# Side-chain swaps in a nanobody against an S4 domain-containing protein

The target is an S4 domain-containing protein from *Aneurinibacillus thermoaerophilus*.

Target sequence: MNILAVLTQTGMCPTHGEARRMVFQGAVKVDKELTNNPDLRLQDGIYEVSVGIKKNCILKICGGQLASFFPRKAGR

Starting nanobody, numbered sequentially along the chain: QVQLVESGGGLVQAGGSLRLSCTASGYTGPFNLMAWYRQAPGKERELVAAIVRGGLAGYADSVKGRFTISRDNTKNTVSLQMDSLKPEDTAVYYCNADKNWSTDDPDFDFWGQGTQVTVSS

Backbone model:
């Protein structure tokens, strides 16, 4: 599943264009590792995805689609 | 001014069902993220279920298969159908609505006052 689709379908980025900008600027991490590749594809599995320091979730990809997510808010 | 109002809590026997509802007022657009949290006495508040604007839902492992979250974006309402209730589900349940994934920002991240759910054995 493409990283930009992940960011928009979770609502962590409001638009595909903003998702692309955040990835290019180095604001996006997958399993705490920075990615600057907007063409990154995630295989099926469970990932921690973050945008900046405040937006974080655990998500599951199944059959190439988001199957579930679990938001992680600071102080919660 | 955004206000969240929960309803549907109460006392129920184990194995029973309740439906919680939460309606947001003072904001006309759909929230990006809506959720239910709960807090039992002596425990930290925990996420129960969340649903994004597009309908993707996520659940805590302890409630999967028993609870169903849903939302109505035209009414700014989020609901939690709770089936097969257990005594360990006893808690205050809080509605949460977030405009843009903003943590601890009172202009974007809103909380209801909570509704008590009590499950007797």
């Amino acid at each position: 599943m493409n990283i930009l689709a992940v960011l928009t379908q979770t609502g962590m980025c409001p638009t595909h264009g903003e998702a692309r900008r955040m990835v290019f600027q180095g604001a996006v991490k997958v399993d705490k590792e920075l990615t600057n590749n907007p063409d990154l594809r995630l295989q099926d599995g469970i990932y921690e995805v973050s945008v900046g320091i405040k937006k974080n979730c655990i998500l599951k990809i199944c059959g190439g689609q988001l199957a579930s997510f679990f938001p992680r808010k600071a102080g919660r | 001014q955004v206000q969240l109002v929960e309803s549907g809590g109460g006392l129920v026997q184990a194995g029973g069902s309740l439906r919680l509802s939460c309606t947001a007022s003072g904001y006309t657009g759909p929230f990006n993220l809506m959720a239910w949290y709960r807090q039992a006495p002596g425990k930290e508040r925990e996420l129960v279920a969340a649903i994004v604007r597009g309908g993707l839902a996520g659940y805590a492992d302890s409630v999967k298969g028993r609870f169903t979250i849903s939302r109505d974006n035209t009414k700014n309402t989020v609901s939690l159908q709770m089936d097969s209730l257990k005594p360990e589900d006893t808690a205050v349940y809080y509605c949460n609505a977030d405009k843009n994934w903003s943590t601890d920002d009172p202009d974007f991240d809103f909380w209801g006052q909570g509704t008590q759910v009590t499950v007797s054995s």

Every structure and binding outcome here is predicted rather than measured.

## Ala50 to Phe and Thr103 to Gln

In the binder's CDR2, Ala50 rests against target Phe69 and Pro71, while Thr103 in CDR3 touches target Lys73 and Ala74. Predicted engagement of the target wanes with these swaps, so the starting design stays.

No reliable binding pose emerges. A phenyl ring may crowd the space that alanine fits, but this design cannot separate the two swaps.

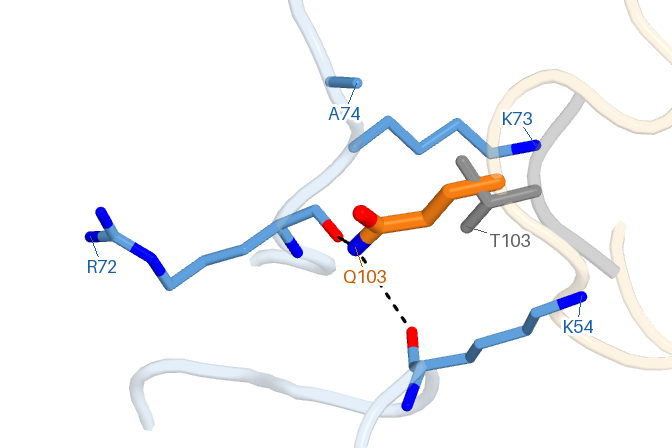
Thr103 to Gln near target Lys54, Arg72, Lys73 and Ala74, with the old side chain gray, the new one orange and the target's residues blue. Dashes in these pictures mark polar contacts in a single prediction; a bond that most other predictions lack is treated as absent in the text.

## Leu56 to Lys and Asp104 to Tyr

Leu56 in CDR2 lies against target Leu66 and Phe69, and Asp104 in CDR3 forms a salt bridge with target Arg76. This variant is predicted to show weaker binding than the starting design, and it is dropped.

The model cannot place it with confidence. Lysine brings charge to a hydrophobic patch and tyrosine removes a charge pair, so either could be responsible.

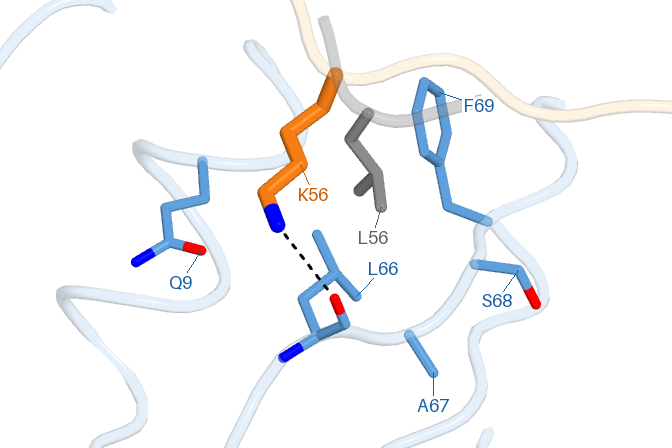
Leu56 to Lys beside target Leu66, Ala67, Ser68 and Phe69.

## Gly54 to Ser and Ala57 to Thr

Both positions are in the binder's CDR2. Gly54 has no lasting contact with the target, and Ala57 only grazes target Ala67, Ser68 and Phe69. Per the model, binding moves upward, making this the best design so far.

Ser54 hydrogen-bonds to the backbone of target Gln9, while Thr57 remains in light contact. The new bond is a plausible source of the gain, though threonine may also contribute.

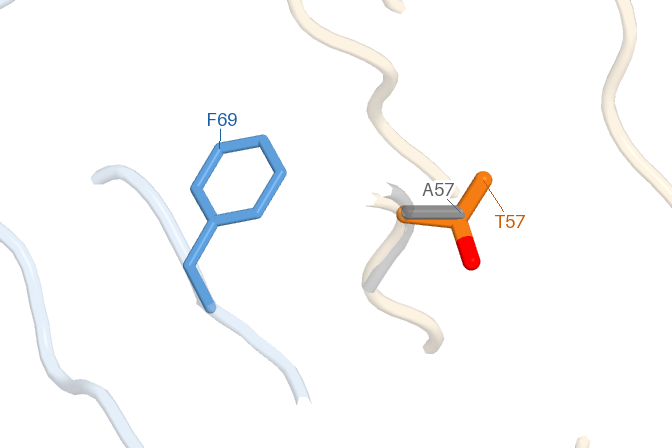
Ala57 to Thr next to target Phe69.

## Ala50 to Ser and Ile51 to Leu

Ala50 sits against target Phe69 and Pro71, and its neighbor Ile51 just brushes Phe69. Following these swaps, the binder is expected to bind much more weakly, and neither is kept.

The pose becomes uncertain. Serine may put a hydroxyl in a nonpolar spot, or leucine's different branching may disturb the strand supporting CDR2.

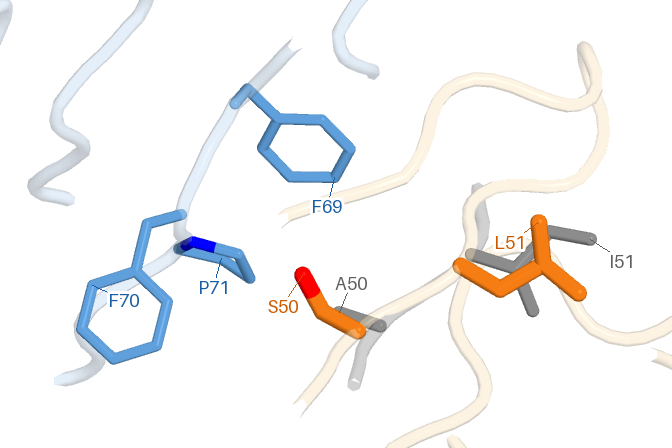
Ala50 to Ser and Ile51 to Leu near target Phe69, Phe70 and Pro71.

## Leu33 to Met and Asp109 to Val

Leu33 in CDR1 contacts target Phe69 and Pro71, and Asp109 in CDR3 pairs with target Lys73. With both swaps in place, the target is predicted to be engaged better, and both carry forward.

Met33 keeps the same partners, while Val109 makes no stable contact. Binder Thr57 gains a backbone-to-backbone hydrogen bond with target Phe69, and binder Asp104 and Trp111 let go of target Arg76. Flexible methionine may let the surfaces settle together, although neither swap is tested alone. Two salt bridges disappear, so a design can improve while losing charge pairs.

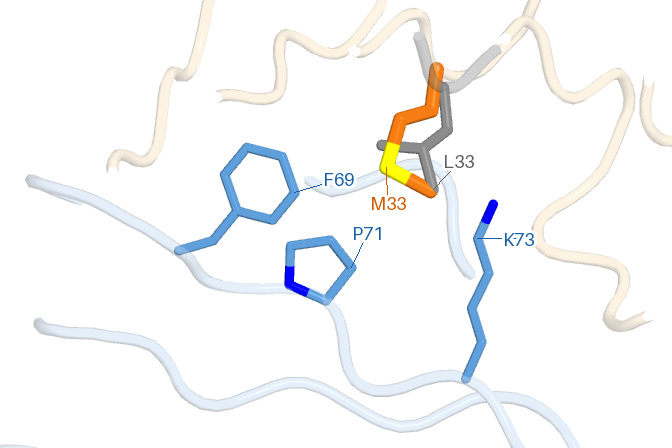
Leu33 to Met with target Phe69, Pro71 and Lys73.

## Asn32 to Asp

Asn32 in CDR1 touches target Gly11 and hydrogen-bonds to its backbone. The computed verdict is a large setback, and asparagine stays.

No dependable pose is found. Aspartate is nearly the same shape, so the likely problem is a negative charge pressed against the target's backbone, where carbonyl oxygens could repel it.

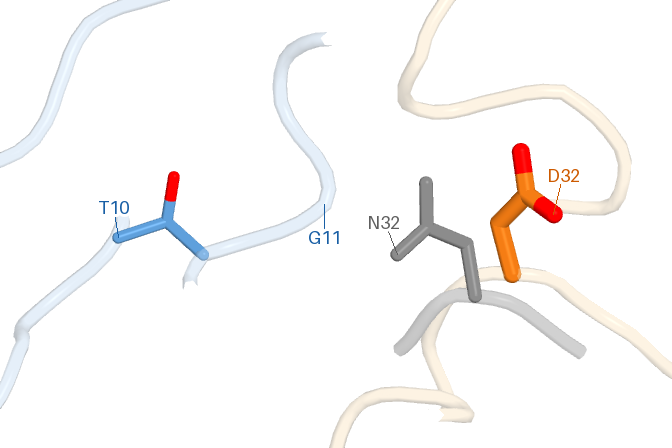
Asn32 to Asp beside target Thr10 and Gly11.

## Leu56 to Arg and Ser102 to Asn

Leu56 now covers target Leu66, Ser68 and Phe69, while Ser102 in CDR3 skims target Lys73. Modelled engagement falls sharply, and the pair is discarded.

The model settles on no convincing complex. As with lysine, a positive charge probably suits this hydrophobic patch poorly, but a second swap again clouds the cause.

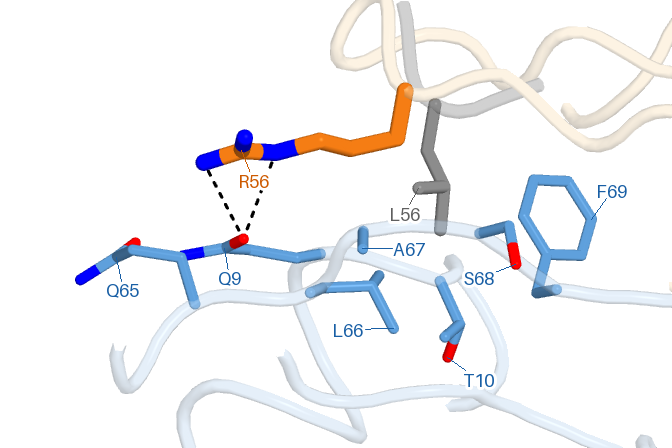
Leu56 to Arg near target Gln9, Thr10, Leu66 and Phe69.

## Val52 to Asn and Thr103 to Val

Val52 in CDR2 nestles against target Thr10 and Phe69, and Thr103 now leans on target Lys54. This variant is expected to show weaker binding than the best design so far, so it is set aside.

Val103 still touches Lys54. Asn52 keeps Phe69, leaves Thr10 and bonds to the backbone of target Gln9, while binder Ser54 loses its own bond there. Binder Gly58 gains a backbone bond with Phe69 and Asp104 touches target Arg76, but binder Asn32 and Ala50 lose packing against Gly11 and Phe69, respectively. The added bonds apparently do not repay these losses.

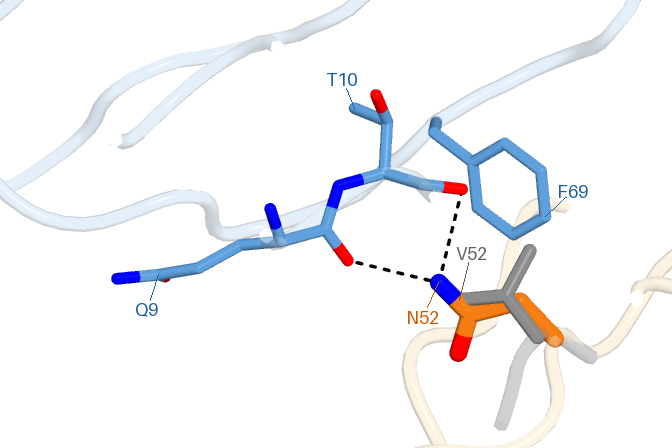
Val52 to Asn among target Gln9, Thr10 and Phe69.

## Leu56 to Ala

This swap alone shortens the side chain covering target Leu66, Ser68 and Phe69. Per the model, binding moves steeply downward, and leucine is retained.

The binder has no trustworthy pose. Since alanine adds no charge, the result suggests that leucine's hydrophobic bulk itself matters, which also fits the lysine and arginine designs.

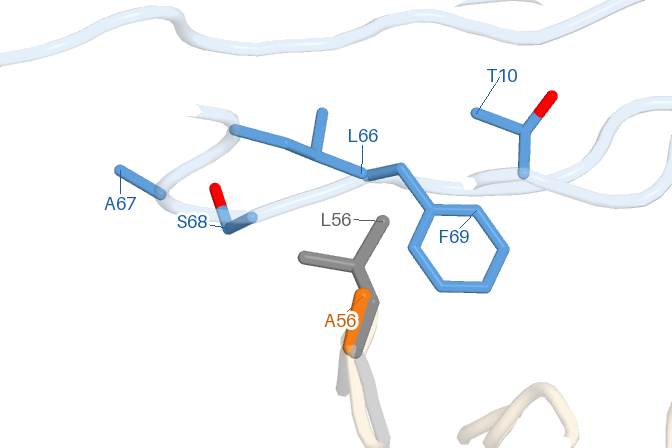
Leu56 to Ala facing target Thr10, Leu66, Ala67, Ser68 and Phe69.

## Thr57 to Ala

Thr57 shares a backbone hydrogen bond with target Phe69, and this swap restores the starting residue. Following it, the binder is predicted to bind more weakly, so threonine stays.

The bond vanishes, leaving only glancing contacts. Binder Ala60 gains contact with target Phe70, while binder Trp101 loses target Gly11. Beta-branched threonine favors an extended backbone, so it probably helps hold CDR2 in position to pair with the target's strand.

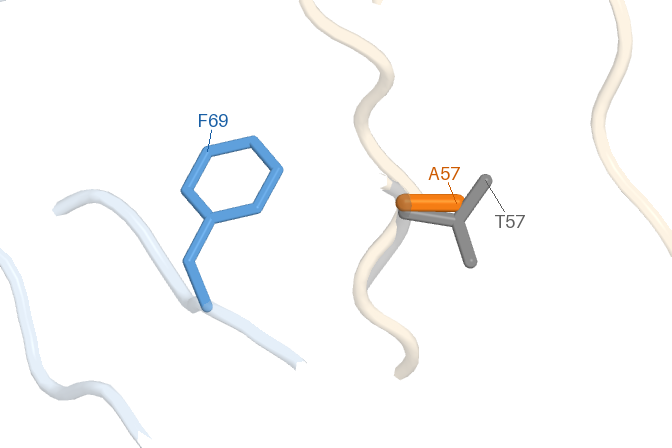
Thr57 to Ala alongside target Phe69.

## Ile51 to Asp and Ser54 to Asp

Ile51 lightly touches target Phe69, while Ser54 rests on target Gln9 and bonds to its backbone. With two aspartates in place, the target is expected to be engaged far worse than by the best design so far, and both are rejected.

No pose is predicted with confidence. Position 51 usually faces a nanobody's core, where charge is costly, and aspartate at 54 cannot donate a hydrogen bond as serine can. Either could explain the loss.

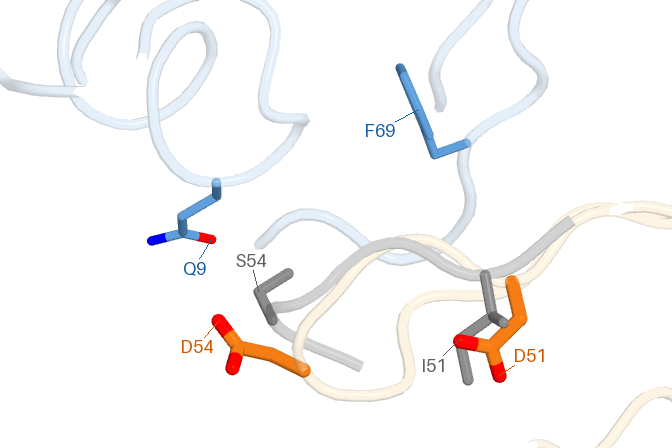
Ile51 to Asp and Ser54 to Asp with target Gln9 and Phe69.

## Thr103 to Gln

Thr103 lies against target Lys54, and this time glutamine is introduced alone. In summary, the prediction is an improvement, giving a new best design so far.

Gln103 hydrogen-bonds to the backbones of target Lys54 and Arg72, probably because its longer side chain reaches groups that threonine cannot. This casts suspicion on Phe50 in the first design, although the binder has changed since then.

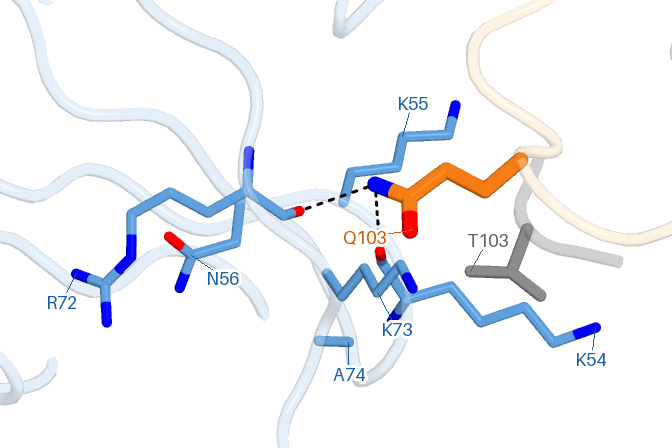
Thr103 to Gln among target Lys54, Lys55, Asn56, Arg72, Lys73 and Ala74.

## Asn32 to Val

Asn32 still contacts target Gly11 and bonds to its backbone. Predicted engagement intensifies with valine, and the swap is adopted.

Val32 stays against Gly11 without the hydrogen bond, and binder Trp101 gains contact with target Asn56. The bond is evidently dispensable. Taken with the aspartate result, this suggests that the site prefers a compact, uncharged side chain.

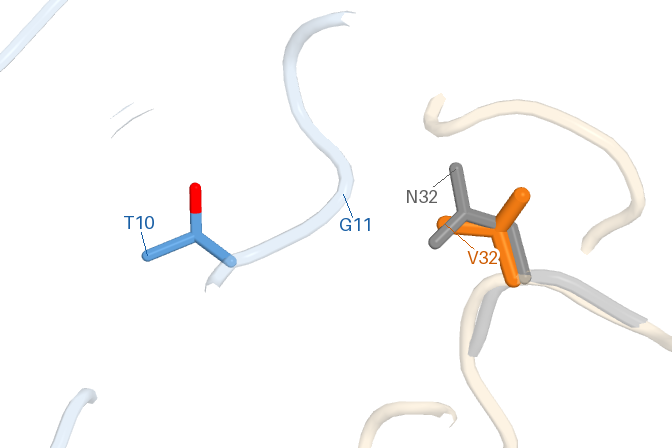
Asn32 to Val beside target Thr10 and Gly11.

## Tyr59 to Ser

Tyr59 in CDR2 makes only faint contact with target Phe69 and Phe70. The serine variant is expected to bind on par with the best design so far, which keeps its place.

Ser59 has the same faint contacts, so the aromatic ring seems to add little to the interface.

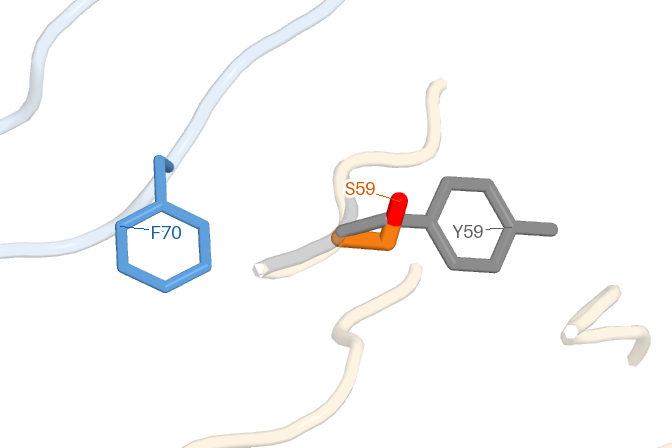
Tyr59 to Ser near target Phe70.

## Asp104 to Arg

Asp104 now forms a salt bridge with target Lys54. Per the model, reversing its charge moves binding downward, and aspartate remains.

Arg104 lies against target Lys73, bringing two positive charges together. Binder Gln103 loses its bond to Lys54, and binder Ser54 no longer packs against target Gln9. Trading attraction for repulsion probably unsettles CDR3.

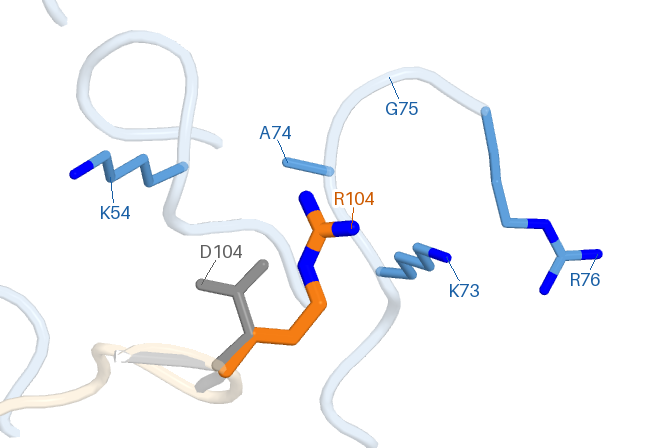
Asp104 to Arg near target Lys54, Lys73 and Arg76.

## Asp107 to Glu

Asp107 in CDR3 has no persistent contact with the target. Following the swap, the binder is predicted to bind about as strongly as before, and the swap is not kept.

Glu107 makes no steady contact either, so the same charge on a longer side chain appears to matter little.

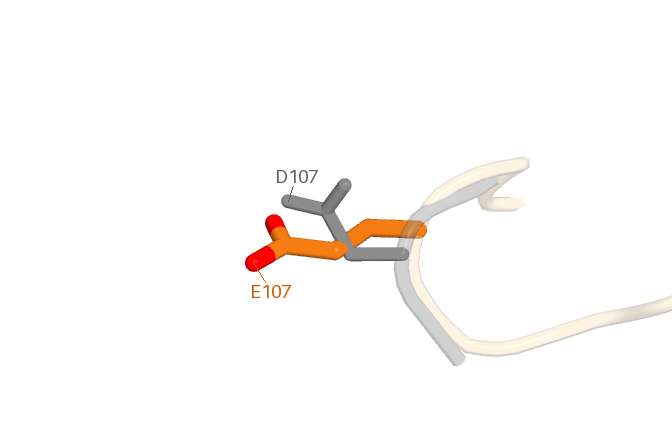
Asp107 to Glu, with no target residue close enough to be drawn.

## The best design overall

Final nanobody: QVQLVESGGGLVQAGGSLRLSCTASGYTGPFVMMAWYRQAPGKERELVAAIVRSGLTGYADSVKGRFTISRDNTKNTVSLQMDSLKPEDTAVYYCNADKNWSQDDPDFVFWGQGTQVTVSS

It carries Asn32 to Val, Leu33 to Met, Gly54 to Ser, Ala57 to Thr, Thr103 to Gln and Asp109 to Val. It is predicted to bind far better than the start, with a confidently modelled interface.

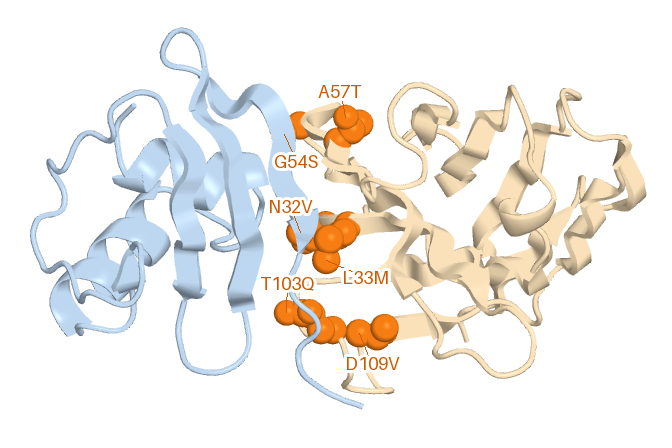
The whole final complex, with the target pale blue, the binder pale orange and the side chains that differ from the start as orange spheres.

## What this target wants from a binder

The predictions favor hydrophobic cover for the target's strand from Leu66 to Pro71, especially Phe69. Binder Met33, Leu47, Ala50, Val52, Leu56 and Ala60 supply it, with the clearest evidence for a sizable nonpolar side chain at 56. Binder Trp101, never swapped, reaches from this strand to target Thr10 through Met12 and Lys55 through Cys57.

Around that core, they favor hydrogen bonds to the target's backbone: binder Ser54 to Gln9, the main chain of Thr57 to Phe69, and Gln103 to Lys54. A compact nonpolar residue suits binder position 32, and an acidic one at 104 pairs with target Lys54. Binder positions 59 and 107 tolerate the swaps tried.

The predictions argue against aspartate at 32, alanine at 56 or 57, and arginine at 104. Positive charge at 56, asparagine at 52, aspartate at 54 and changes at 50 or 51 also look risky, though each is seen only alongside another swap.